The surface this nanobody covers is mostly helical, with an exposed methionine among histidines, charged residues and neighbouring loops. It belongs to a LexA repressor DNA-binding domain-containing protein from Nitrososphaerota.

Target: MVKFYTAKEQALIDILKAHPNSTISEMKMHIGLRSRNEVPHALNGLRIKGVLQHTDDKPPRYSFSSID

Starting nanobody: QVQLVESGGGLVQAGGSLRLSCAASGSTSSIYNTGWYRQAPGKERELVAAISSRSGDTYYADSVKGRFTISRDNAKNTVYLQMNSLKPEDTAVYYCIAVTKYSRYIYWGQGTQVTVSS

This is the structural model for those sequences.
Amino acid sequence: MVKFYTAKEQALIDILKAHPNSTISEMKMHIGLRSRNEVPHALNGLRIKGVLQHTDDKPPRYSFSSID
Amino acid sequence: QVQLVESGGGLVQAGGSLRLSCAASGSTSSIYNTGWYRQAPGKERELVAAISSRSGDTYYADSVKGRFTISRDNAKNTVYLQMNSLKPEDTAVYYCIAVTKYSRYIYWGQGTQVTVSS
Repeated sequence: MVKFYTAKEQALIDILKAHPNSTISEMKMHIGLRSRNEVPHALNGLRIKGVLQHTDDKPPRYSFSSID
Repeated sequence: QVQLVESGGGLVQAGGSLRLSCAASGSTSSIYNTGWYRQAPGKERELVAAISSRSGDTYYADSVKGRFTISRDNAKNTVYLQMNSLKPEDTAVYYCIAVTKYSRYIYWGQGTQVTVSS
């Protein structure tokens, strides 16, 4: 079944596939350094869809996890 | 292909200042963001500061806000990190990085040692 992702969510998926275990700050290097924080918003969308893993590090490091 | 050359590291007493430079060559028009990571022995890497090639937007880690300033000289394809009020916990190898937007790749310099003595 194909999951529906927004354009910003798909960009994060592509980044996390290429750079697993990235912090939010590291993901912003690839998406944009704007003061409004698009990365946490799109990341929450992916979290709700159940396709993220994260570490217990401070700050947390995220990776994309395909379902199944 | 992008090549990055860092300079400006060294030994400095606490409270002192250093300025790091990162000169970029090669396919520099593709660079979206340039920045600095640091890593101390036994610690996770930390993105310290970054600057956008196009907008000039900046990022600073909370640990360095108010003390470090990143800037860019577009004519020289060079990014600077001005480090003031240095503390022993700033001791690390500092790496220049450059990325393209949505790129699979991060380009790294060789690193420059910064040592802050108490």

Every structure and binding change here is computed, and none is confirmed by measurement. Numbering runs sequentially along each chain, without an antibody scheme.

## Candidate 1: positions 32 and 57

Does the variant with Y32->K and D57->S bind more tightly than the start?

Prediction: No, far less tightly. The binder's Y32, in CDR1, rests against target I31 and G32 and hydrogen-bonds to the I31 backbone. Its D57, in CDR2, meets target L33. The variant has no reliable placement, so neither swap can be singled out.

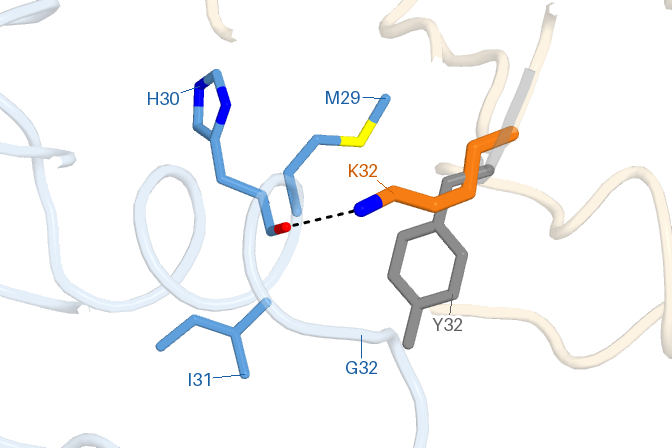
Y32->K beside target I31 and G32, with the old side chain gray, the new one orange and target residues blue. In every panel, a dashed line is a polar contact in that particular model; a bond that most other predictions lack is treated as absent in the text.

## Candidate 2: positions 32, 102 and 106

What's the verdict on Y32->L, Y102->F and I106->T?

Prediction: Favourable, binding improves. Binder L32 trades the tyrosine's contacts for target H30. In CDR3, F102 lets go of target A11, H30 and I31, while T106 only grazes target H19 and H30. These thinner contacts don't explain the gain. All three swaps enter the running best.

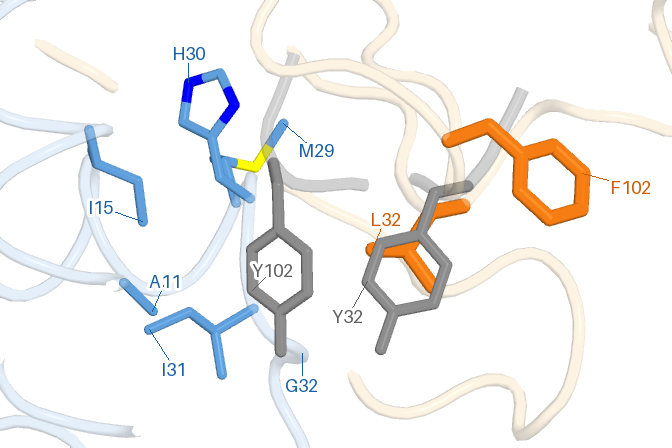
Y32->L and Y102->F near target A11, H30 and I31.

## Candidate 3: positions 97 and 104

Judge I97->A with R104->P: does binding drop?

Prediction: Yes, sharply. In CDR3, I97 presses on target M29, while R104 touches target I15 and hydrogen-bonds through its backbone to target H19. No convincing complex forms. Alanine may cover the methionine poorly, and proline may distort the loop.

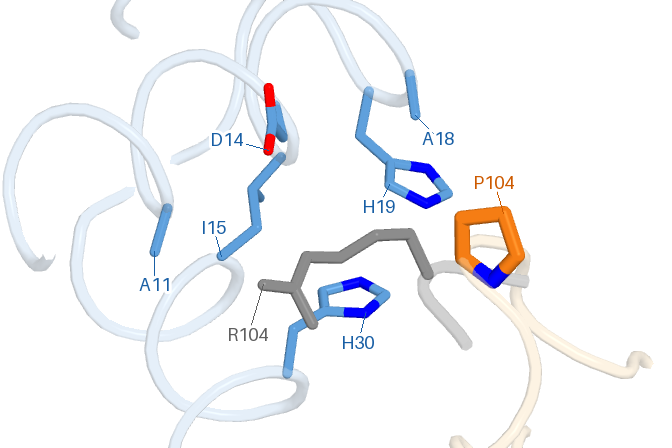
R104->P overlaid on the earlier pose, near target I15 and H19.

## Candidate 4: positions 33 and 104

What do N33->R and R104->P do to affinity?

Prediction: They reduce it greatly. CDR1's N33 hydrogen-bonds to the target's M29 backbone and nestles against its L33. Arginine may be too long there, but the variant's placement is uncertain and proline is again a suspect.

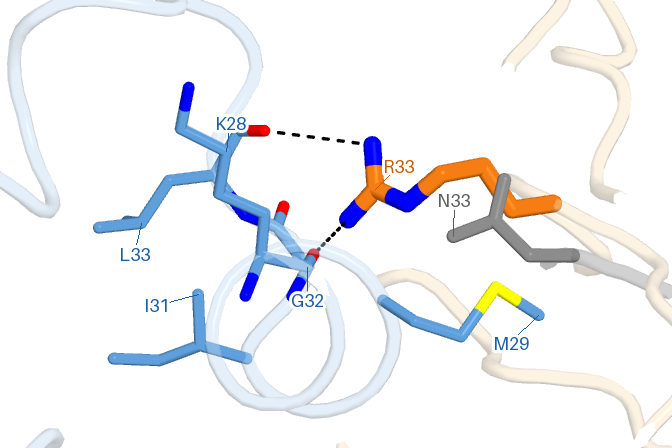
N33->R beside target M29 and L33.

## Candidate 5: positions 32, 34 and 52

Suppose L32->F, T34->N and S52->Y were present. Would this be a poorer binder?

Prediction: Yes, a much poorer one. Binder L32 leans on target H30, while T34 in CDR1 and S52 in CDR2 skim target M29 and L33 respectively. Added bulk could crowd these loops, though there is no dependable structure to check.

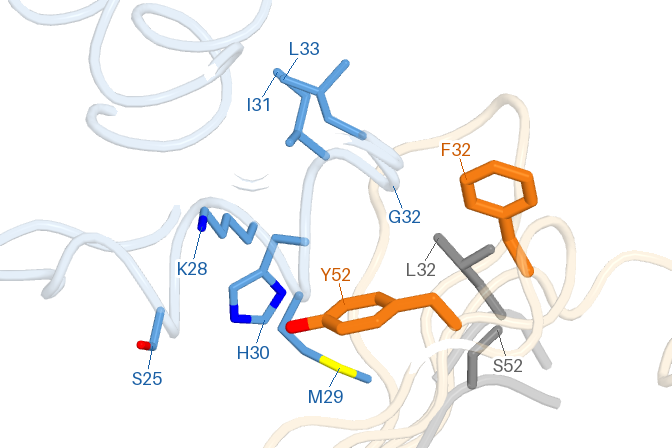
L32->F and S52->Y near target H30 and L33.

## Candidate 6: positions 34 and 57

If we introduce T34->F and D57->M, should we expect improvement?

Prediction: No, expect a steep decline. Binder D57 now lies against target R34, and methionine removes a negative charge suited to that neighbour. Phenylalanine adds bulk where threonine brushes target M29. The variant's own contacts are unresolved.

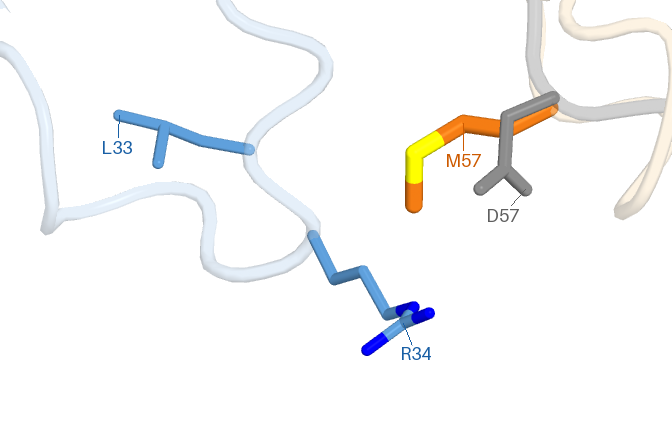
D57->M beside target L33 and R34.

## Candidate 7: positions 59 and 97

Does the variant with Y59->T and I97->W bind more tightly than the running best?

Prediction: No, far less tightly. CDR2's Y59 covers target S25, and binder I97 meets target M29. Threonine may fall short and tryptophan may overfill its space, but no clear binding mode emerges to tell us.

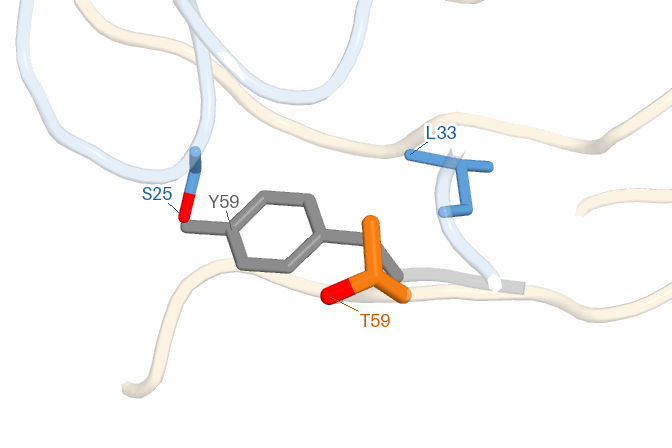
Y59->T overlaid on the earlier pose, beside target S25.

## Candidate 8: positions 32, 34 and 106

What's the verdict on L32->T, T34->M and T106->H?

Prediction: Unfavourable, with much weaker binding. Binder L32 contacts target H30, and the two threonines lightly touch target M29, H19 and H30. The variant cannot be placed reliably, leaving the cause open.

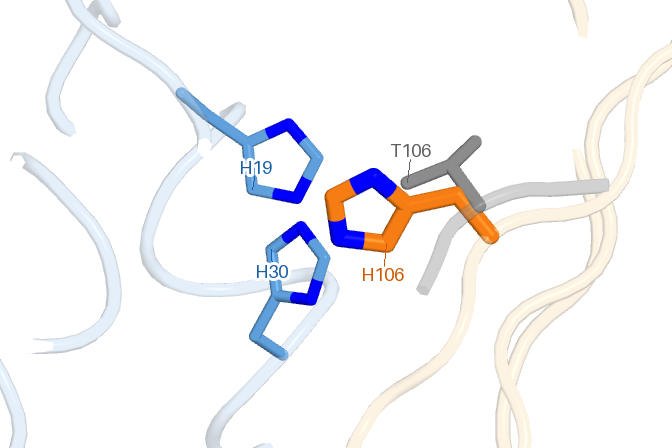
T106->H overlaid on the earlier pose, near target H19 and H30.

## Candidate 9: positions 33 and 51

Judge N33->I with I51->V: does binding drop?

Prediction: Yes, steeply. Isoleucine has no polar side chain to replace the asparagine's hydrogen bond to target M29, whereas CDR2's I51 only skims target L33. That makes position 33 the likelier cause, although the new arrangement is uncertain.

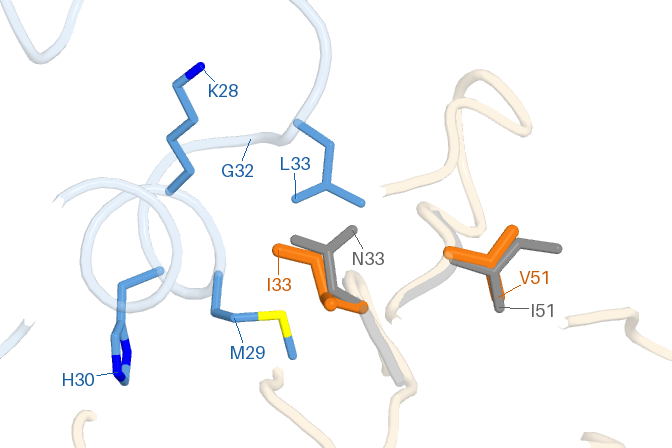
N33->I and I51->V overlaid on the earlier pose, near target M29 and L33.

## Candidate 10: positions 32 and 59

What do L32->V and Y59->G do to affinity?

Prediction: They cut it severely. Both shrink binder residues that touch the target, at its H30 and S25 respectively, and no trustworthy fit remains. Glycine removes the side chain entirely and might also loosen the backbone.

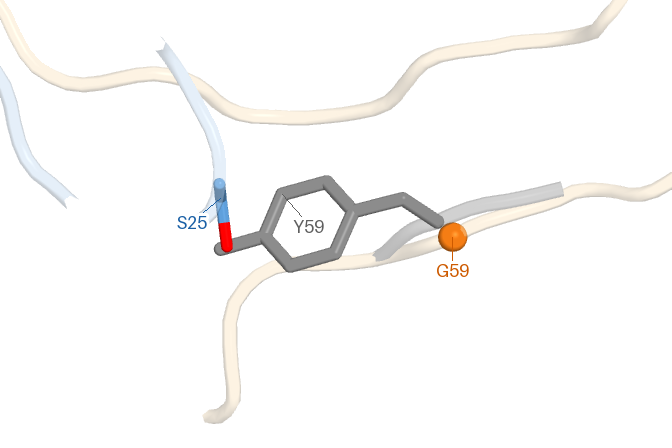
Y59->G overlaid on the earlier pose, beside target S25.

## Candidate 11: positions 28 and 59

Suppose T28->V and Y59->M were present. Would this be a poorer binder?

Prediction: No, a better one. Binder M59 keeps the tyrosine's contact with target S25 and also reaches target K28 and L33, although a salt bridge between binder E44 and target R61 disappears. Flexible, nonpolar methionine plausibly follows this surface better than a rigid ring. CDR1 position 28 makes no lasting contact before or after, but could contribute indirectly. Both swaps join the running best.

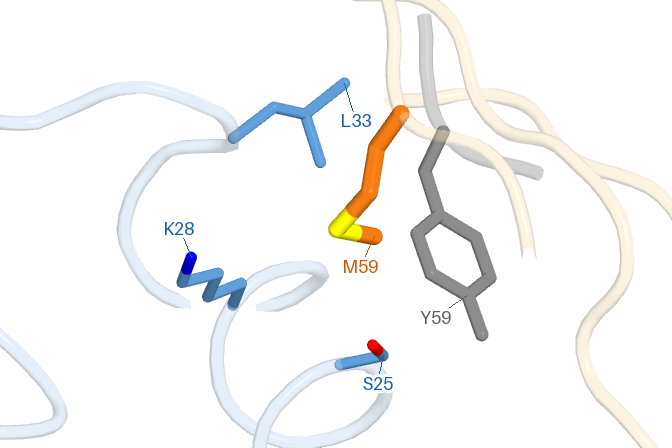
Y59->M among target S25, K28 and L33.

## Candidate 12: positions 32 and 104

If we introduce L32->V and R104->A, should we expect improvement?

Prediction: No, expect a decline. Binder A104 keeps the backbone hydrogen bond to target H19 but loses the arginine's packing against target I15 and A18. Binder V32 gives up a faint touch on target M29 and H30, and framework R45 loses its salt bridge to target E26. Any of these losses could matter.

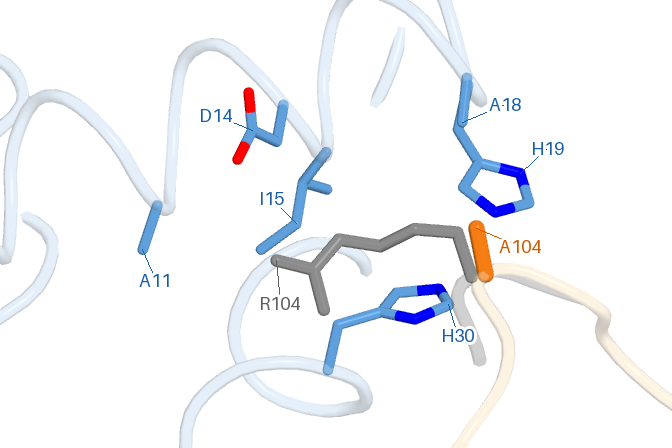
R104->A near target I15, A18 and H19.

## Candidate 13: positions 34 and 57

Does the variant with T34->F and D57->Y bind more tightly than the running best?

Prediction: No, less tightly. Binder F34 grazes target M29 just as threonine does. Binder Y57 stays against target R34 and adds target L33, so lost packing is no explanation. The missing negative charge or the bulk at position 34 may be responsible.

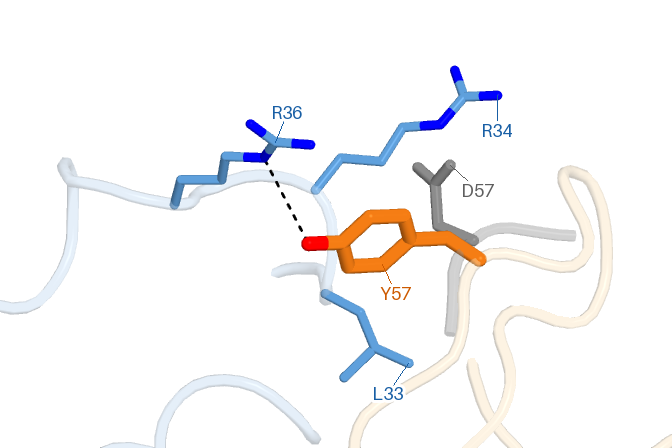
D57->Y near target L33, R34 and R36.

## Candidate 14: positions 33 and 106

What's the verdict on N33->R and T106->I?

Prediction: Unfavourable, with far weaker binding. Binder T106 has only slight contact with target H19 and H30 to lose, while binder N33 holds the target's M29 backbone. No credible complex emerges, as with every swap at 33, which suggests the asparagine matters.

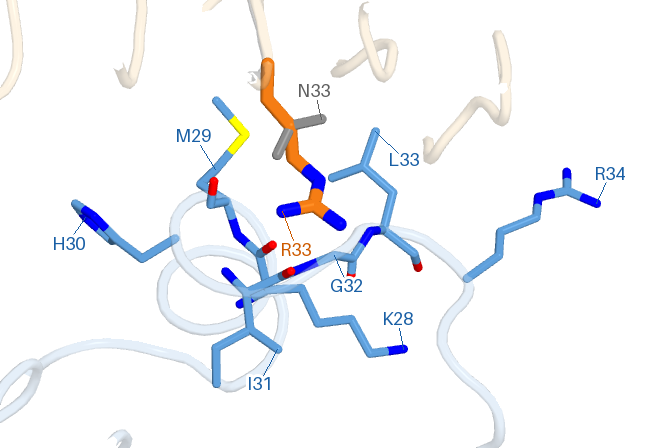
N33->R overlaid on the earlier pose, near target M29 and L33.

## Candidate 15: positions 104 and 106

Judge R104->T with T106->I: does binding drop?

Prediction: No, it climbs. Binder T104 keeps the backbone bond to target H19 and the packing against target I15 and A18, and adds target D14. Binder I106 settles against target H19 and H30, which threonine only brushes. Compact, branched side chains seem to suit this patch, though the credit is shared. Both swaps are carried forward.

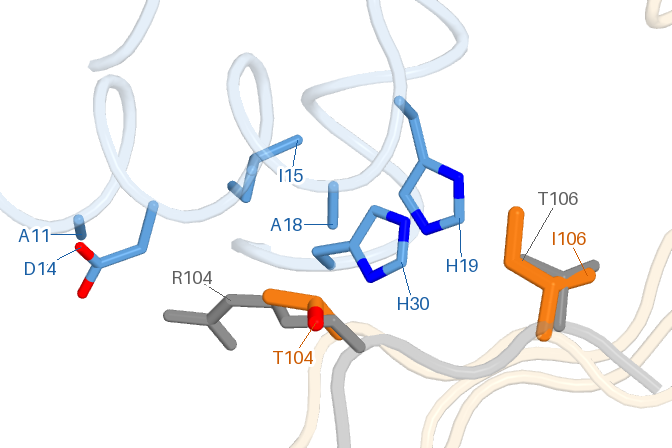
R104->T and T106->I near target D14, I15, A18, H19 and H30.

## Candidate 16: positions 104 and 106 again

What do T104->P and I106->T do to affinity?

Prediction: They reduce it greatly. Binder P104 retains target A18 and the backbone bond to target H19, but loses target D14 and I15. Binder T106 again hardly reaches the histidines. The hydrogen bond alone appears insufficient without the surrounding packing.

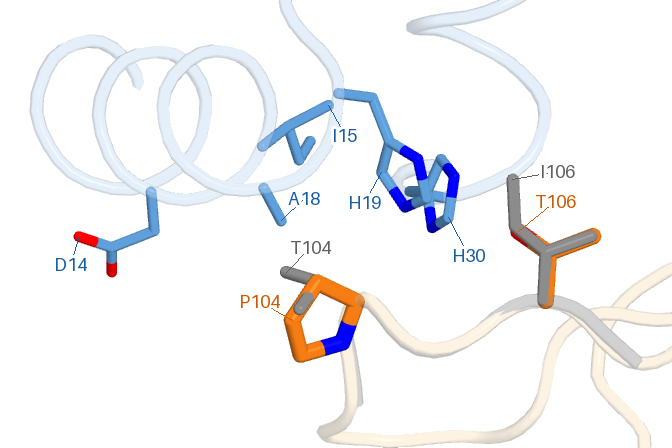
T104->P and I106->T near target D14, I15, H19 and H30.

## What the predictions favor

Candidate 15 is the overall best, predicted to bind far better than the start, with moderate confidence in its interface. It carries T28->V, Y32->L, Y59->M, Y102->F and R104->T, with position 106 back at isoleucine.

Its sequence: QVQLVESGGGLVQAGGSLRLSCAASGSVSSILNTGWYRQAPGKERELVAAISSRSGDTMYADSVKGRFTISRDNAKNTVYLQMNSLKPEDTAVYYCIAVTKFSTYIYWGQGTQVTVSS

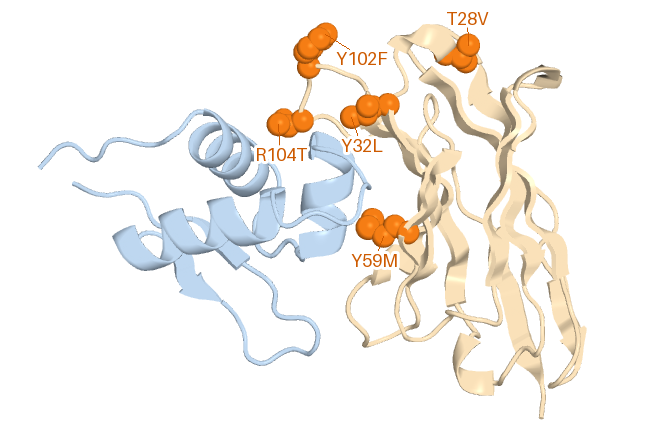
The final complex, with the target pale blue, the binder pale orange and side chains that differ from the start as orange spheres.

The predictions favor surrounding target M29 with modest nonpolar side chains, here binder L47, A50, I97 and V99, while binder N33 hydrogen-bonds to its backbone. Charged target residues get polar partners: framework Y37 and R45 engage target E26, and binder D57 forms a salt bridge with target R34.

They also favor a flexible nonpolar residue at binder position 59, and threonine at 104 paired with isoleucine at 106. Because the swaps come in groups, the warnings are tentative: in the binder, avoid replacing N33 or D57, enlarging T34, drastically resizing I97, cutting 59 down to a small residue, or putting proline or alanine at 104.